The target was McbG from Escherichia coli: MDIIEKRITKRHLSESELSGVNYYNCIFERIQLDNFNFRDCEFEKCRFVNCSIKNLKLNFFKLIDCEFKDCLLQGVNAADIMFPCTFSLVNCDLRFVDFISLRLQKSIFLSCRFRDCLFEETDLRKSDFTGSEFNNTEFRHSDLSHCDFSMTEGLDINPEINRILSIKIPQEAGLKILKRMGVVVGG

The starting binder was a nanobody, numbered sequentially along its chain: QLQLVESGGGLVQAGGSMRLSCAASGFTDIVYMGWHRQAPGKQRELVAKILGSLTEYDDSVKGRFTISRDNTKNTVYLQMNSLKVEDTAVYYCAATVYVPLSLETYWGQGTQVTVSS

The predicted pose of the binder on its target:
Amino acid sequence: MDIIEKRITKRHLSESELSGVNYYNCIFERIQLDNFNFRDCEFEKCRFVNCSIKNLKLNFFKLIDCEFKDCLLQGVNAADIMFPCTFSLVNCDLRFVDFISLRLQKSIFLSCRFRDCLFEETDLRKSDFTGSEFNNTEFRHSDLSHCDFSMTEGLDINPEINRILSIKIPQEAGLKILKRMGVVVGG
Amino acid sequence: QLQLVESGGGLVQAGGSMRLSCAASGFTDIVYMGWHRQAPGKQRELVAKILGSLTEYDDSVKGRFTISRDNTKNTVYLQMNSLKVEDTAVYYCAATVYVPLSLETYWGQGTQVTVSS
Repeated sequence: MDIIEKRITKRHLSESELSGVNYYNCIFERIQLDNFNFRDCEFEKCRFVNCSIKNLKLNFFKLIDCEFKDCLLQGVNAADIMFPCTFSLVNCDLRFVDFISLRLQKSIFLSCRFRDCLFEETDLRKSDFTGSEFNNTEFRHSDLSHCDFSMTEGLDINPEINRILSIKIPQEAGLKILKRMGVVVGG
Repeated sequence: QLQLVESGGGLVQAGGSMRLSCAASGFTDIVYMGWHRQAPGKQRELVAKILGSLTEYDDSVKGRFTISRDNTKNTVYLQMNSLKVEDTAVYYCAATVYVPLSLETYWGQGTQVTVSS
């Protein structure tokens, strides 16, 4: 079933599960989902605004050219998202979200708060994280080359397991990299 | 119609102060604004940028220049103190706008700042 150019509210969604539905160029506003299942669903060029999305279960799920703005995302394993996967995050709050084995080059992740998140085996080259905060959030075996981490807080990158060519980072993050390499910084 | 209008440039003696302003009109989703400068024979370089309350400065101006923004007017300011001859350049206002899945940067026409010894 294809849904095109619609404004989606809670009355358009089942309470716990949605299956076999494709959304194109739709807007989801102020949707609250908790412990929700998406099965064989595709979202393309969709916008999620002021949504609270927790504890998703994803099966045969596609997310293409989507935007999340002012959203809370918690308890999502993005490894369950089918390739290709493209999206942006603007002013989002994320907790327990795992980005695993994704191709996210040139992604926009502006002014987000990442808490207890993981990026593993993720291609993030040339992505923009400007203004984002990181708390207990790790990058593992990921390509962060040419990323913009300007104005970020709490960034802690292990240079021995990530590619970091030409990353733009605050001074505090640079000091953390040196400490991980065994450098004792004076002062 | 999208416009960035700089004002406040001109001639100032070394050690002096000057304030630049840039008003943005017609923009909806400005993410951050900033100032760049281009001295004769050089490439355009970042001077300062601001996102909400967060700021970033080039090392050569840190402690002397202050960027601020009035979000109600979509106007950004650059207060330049203790000016040096090396600060002589054309100063460009920049606004970076979120469009779906991308960022686009718009530039003003520039305002000349000349610092005389």

All structures and binding changes described here were computed predictions, not measurements.

In round 1, the p.Tyr32Leu/p.Leu101Lys variant ranked below the starting design for predicted binding. In the binder's CDR3 loop, Leu101 had rested against target Asp65 and Phe87; lysine formed a salt bridge with Asp65 but gave up Phe87. Binder position 32, in CDR1, made only marginal contact with either side chain, while binder Tyr98 lost its hydrogen bond to target Ser88. The new charge pair apparently did not offset such losses, and the starting design remained the incumbent, or best so far.

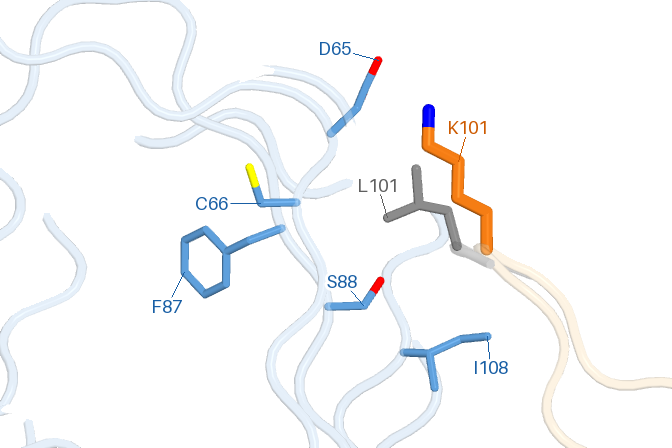
The p.Leu101Lys substitution is shown near target Asp65 and Phe87, with the old side chain gray, the new one orange and target residues blue. Each close-up shows one of several predicted models, with close polar atoms joined by dashes; the text follows the consensus of the predictions, so the two can differ.

Modeling in round 2 suggested that, upon p.Val99Glu/p.Pro100Trp in CDR3, the binder gained affinity. Its Pro100 had only grazed target Glu67, whereas tryptophan lay against target Lys45, Arg47 and Glu67, and binder Tyr98 gained a hydrogen bond to Glu67. Binder position 99 had no stable contact before or after. A broad ring plausibly suited those long charged side chains, although neither substitution was tested alone. Both were carried forward.

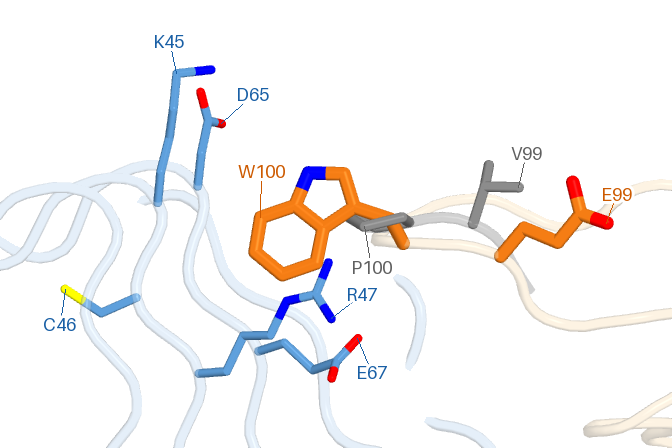
The p.Val99Glu/p.Pro100Trp substitutions are shown with target Lys45, Arg47 and Glu67.

For the p.Leu51Gln variant of round 3, predicted binding deteriorated sharply. The CDR2 leucine had packed against target Thr130 and Met151. Glutamine kept Met151 and hydrogen-bonded to target Ser111, but lost Thr130, and some CDR3 packing also disappeared. A polar amide seemed a poor replacement for hydrocarbon on this patch, and leucine stayed.

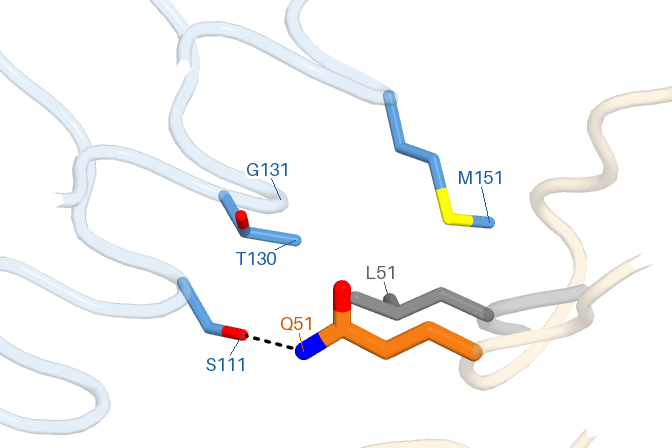
The p.Leu51Gln substitution is shown with target Ser111, Thr130 and Met151.

Benchmarked against the incumbent in round 4, p.Asp29Gln/p.Trp100Lys ranked lower for predicted binding. Neutral glutamine removed the salt bridge between CDR1 Asp29 and target Lys69. Binder Lys100 found no steady partner where tryptophan had packed, perhaps because target Lys45 and Arg47 shared its positive charge. Either loss could have mattered, and the pair was discarded.

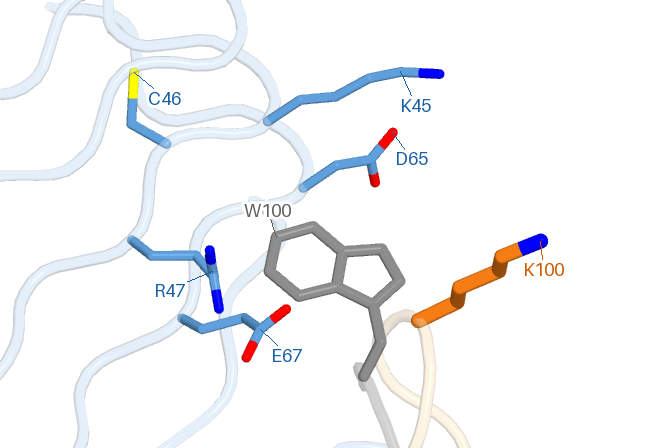
The p.Trp100Lys substitution is shown with target Lys45, Arg47 and Glu67.

Upon p.Leu101Thr in round 5, modeling suggested a large loss of affinity. The incumbent's Leu101 had sat against target Asp65 and Ser88. The variant could not be placed on the target with confidence, so its contacts could not be compared. Shorter, more polar threonine may have failed to fill the space, and leucine was kept.

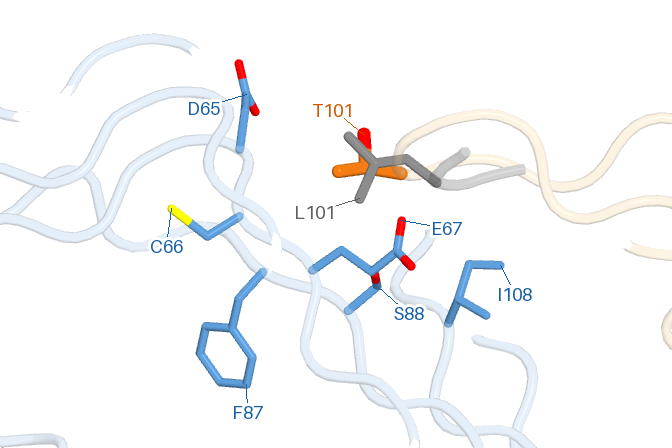
The p.Leu101Thr substitution is shown with target Asp65, Phe87 and Ser88.

For p.Trp100Ser/p.Leu103Thr in round 6, predicted binding improved slightly. Binder Ser100 exchanged tryptophan's broad packing for a hydrogen bond to target Glu67. Further along CDR3, Leu103 had leaned on target Leu110 and Asp128, which threonine merely brushed. A hydroxyl suits a carboxylate partner and may have compensated for the lost packing, but the two effects were not separated. This variant became the incumbent.

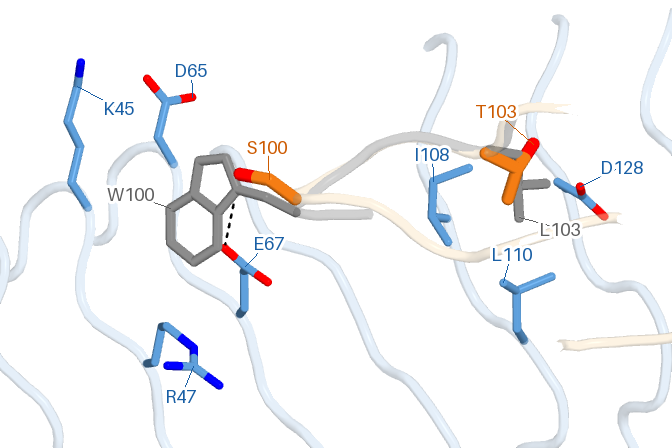
The p.Trp100Ser/p.Leu103Thr substitutions are shown with target Glu67, Ile108, Leu110 and Asp128.

In round 7, p.Ser100Pro/p.Thr103Leu ranked below the incumbent for predicted binding. These returns to the starting residues restored packing between binder Leu103 and target Leu110. Proline, however, had no hydrogen to donate to target Glu67, and binder Tyr98 lost its bond to that glutamate too. The result was consistent with a benefit from polar bonding there, and serine and threonine stayed.

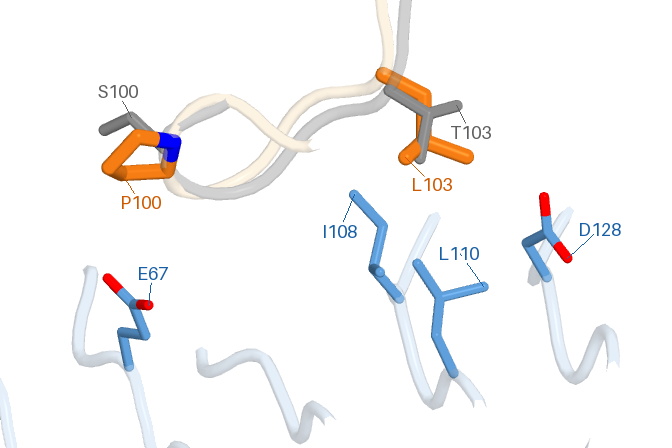
The p.Ser100Pro/p.Thr103Leu substitutions are shown with target Glu67, Ile108 and Leu110.

Modeling in round 8 suggested that, upon p.Glu56Asp, the binder retained about the same affinity. This CDR2 glutamate had only skimmed target Ser150 and Met151, and the shorter aspartate skimmed Met151 alone. New hydrogen bonds from binder Lys49 and Asp59 to target Ser150 and Gln171, respectively, brought no evident advantage. The acid's length seemed unimportant, and the incumbent stood.

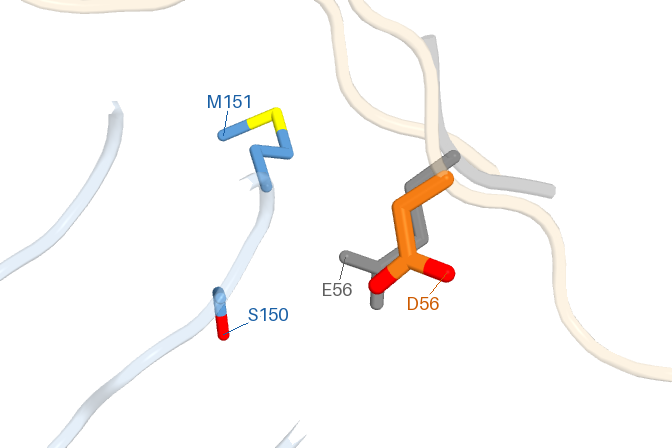
The p.Glu56Asp substitution is shown with target Ser150 and Met151.

For p.Asp29Gly/p.Ser102Thr in round 9, binding was predicted to persist essentially unchanged. Glycine abolished the salt bridge to target Lys69, while CDR3 position 102 remained at the fringe of target Ile108. The bridge thus appeared dispensable, though new CDR2 contacts may have masked its loss. This cautioned against blaming round 4 on that bridge alone. Neither substitution was adopted.

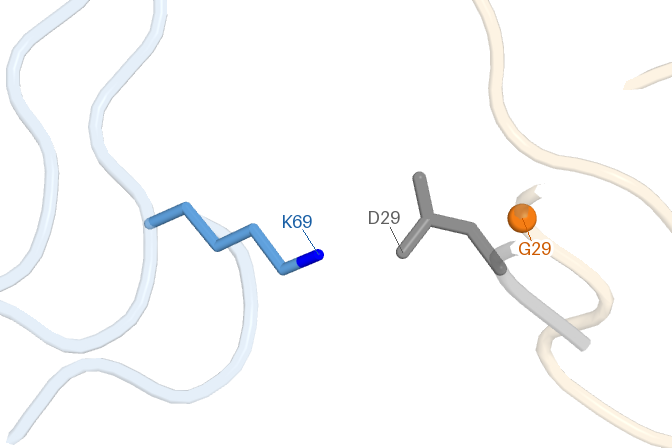
The p.Asp29Gly substitution is shown with target Lys69.

Compared with the incumbent in round 10, p.Lys49Val/p.Ser102Met ranked lower for predicted binding. In CDR2, valine met target Met151 as lysine had, and binder Met102 engaged target Ile108 no more than serine did. Packing elsewhere was both gained and lost, so the contacts offered no clear explanation. The pair was dropped.

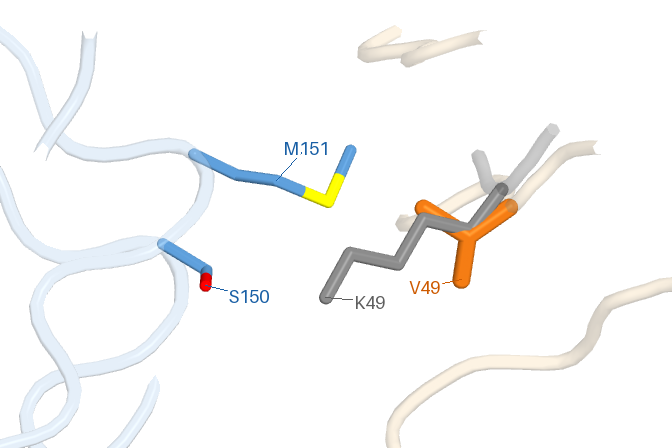
The p.Lys49Val substitution is shown with target Ser150 and Met151.

Upon p.Leu101Asn in round 11, the binder was modeled to lose affinity. Its leucine had nestled among target Asp65, Glu67, Phe87 and Ser88. Asparagine instead hydrogen-bonded to the Asp65 backbone, to Ser88 and, through its own backbone, to Glu67, while binder Tyr98 lost its bond to Ser88. Polar groups must shed water to form such bonds, which may explain why they did not replace leucine's packing. Leucine was retained.

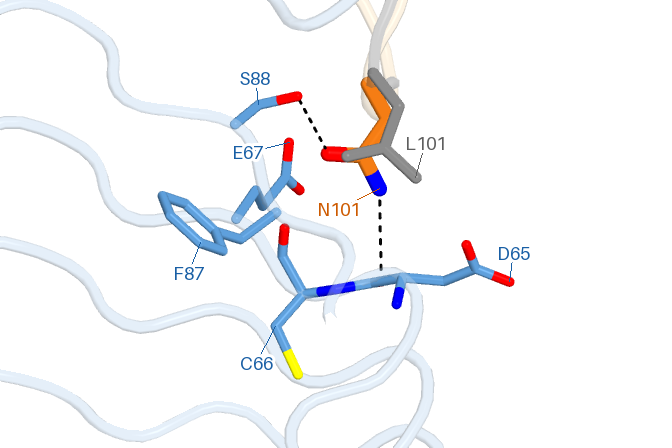
The p.Leu101Asn substitution is shown with target Asp65, Glu67, Phe87 and Ser88.

For p.Val31Ala/p.Tyr98Lys in round 12, predicted binding deteriorated. Binder Tyr98 had hydrogen-bonded to target Glu67 and Ser88 while covering Val90, Ile108 and Leu110. Lysine formed a salt bridge with Glu67 and still reached Val90 and Ile108, but lost Ser88 and Leu110. In CDR1, alanine also surrendered most of valine's contact with target Leu110. Both substitutions thinned the cover over this hydrophobic patch, a plausible shared cause, and neither was kept.

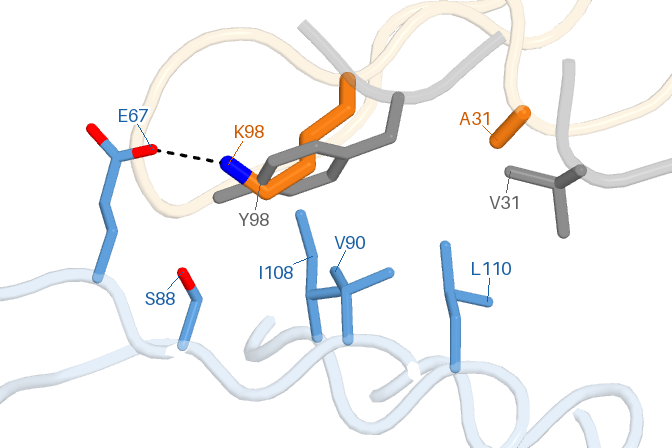
The p.Val31Ala/p.Tyr98Lys substitutions are shown with target Glu67, Ser88, Val90, Ile108 and Leu110.

Set against the incumbent in round 13, p.Leu54Lys ranked slightly higher for predicted binding. The CDR2 leucine had lain against target Met151 and Glu153. Lysine preserved both contacts and added a salt bridge to target Glu133 and a hydrogen bond to the backbone of target Gly131. Its hydrocarbon stem probably stood in for leucine while its charged tip reached new partners. The substitution was carried forward.

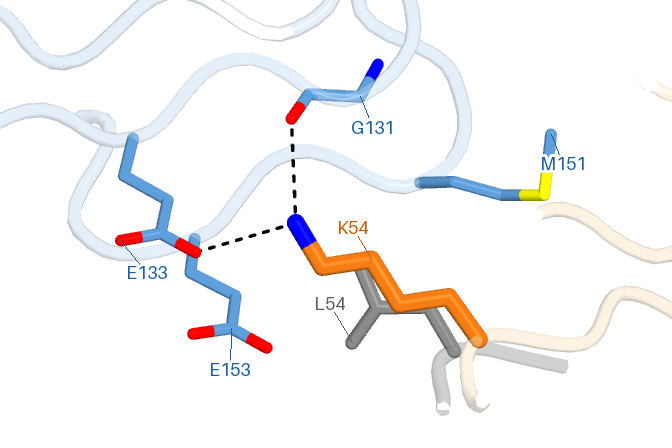
The p.Leu54Lys substitution is shown with target Gly131, Glu133, Met151 and Glu153.

Modeling in round 14 suggested that, upon p.Ser100Leu/p.Leu101Phe, the binder lost much affinity. Its Leu100 touched target Glu67 without serine's hydrogen bond. Its Phe101 contacted target Asp65, Cys66 and Phe87 but no longer Glu67 or Ser88, and binder Lys54 lost its packing as well. The added bulk may have shifted the binder, though neither substitution could be singled out. Both were rejected.

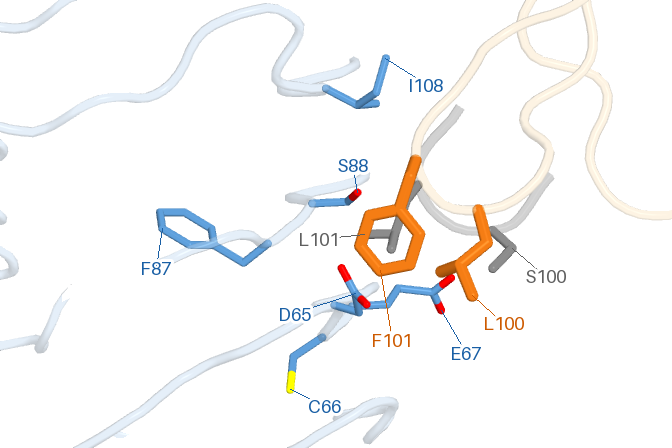
The p.Ser100Leu/p.Leu101Phe substitutions are shown with target Asp65, Cys66, Glu67 and Phe87.

The best design overall was therefore that of round 13, carrying p.Leu54Lys/p.Val99Glu/p.Pro100Ser/p.Leu103Thr. It ranked far above the start for predicted binding, and its interface was modeled with moderate confidence.

Its sequence was: QLQLVESGGGLVQAGGSMRLSCAASGFTDIVYMGWHRQAPGKQRELVAKILGSKTEYDDSVKGRFTISRDNTKNTVYLQMNSLKVEDTAVYYCAATVYESLSTETYWGQGTQVTVSS

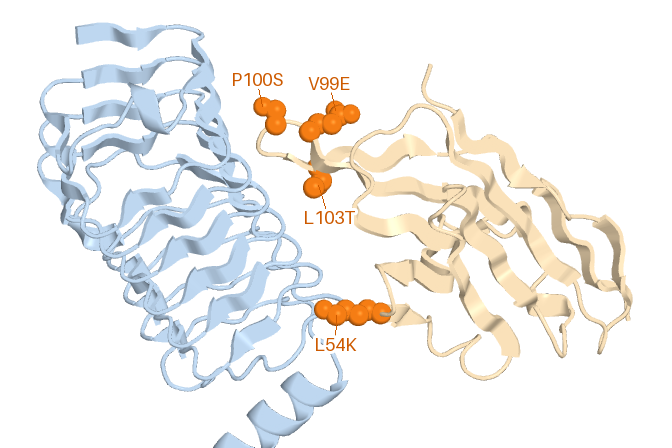
The whole final complex is shown with the target pale blue, the binder pale orange and side chains that differ from the start as orange spheres.

The predictions favored a binder that gripped McbG through both CDR3 and CDR2. In CDR3, they favored Tyr98, combining packing against target Val90 and Ile108 with hydrogen bonds to Glu67 and Ser88, and a medium-sized aliphatic Leu101 beside target Asp65 and Phe87. Binder position 100 did well as serine bonded to Glu67 and nearly as well as tryptophan, although it was never varied alone, and neither were positions 99 and 103. In CDR2, they favored nonpolar Leu51 against target Thr130 and Met151, and a long, positive Lys54 reaching target Glu133. Binder positions 29, 56 and 102 appeared more tolerant.

The changes most clearly disfavored were polar replacements for binder Leu51 or Leu101, even when they made new hydrogen bonds, and joint enlargement of Ser100 and Leu101 to leucine and phenylalanine. Paired substitutions that placed lysine at binder position 98, 100 or 101 also fared poorly. At the leucine sites tested singly, the predictions rewarded new polar contacts only when the existing packing was preserved.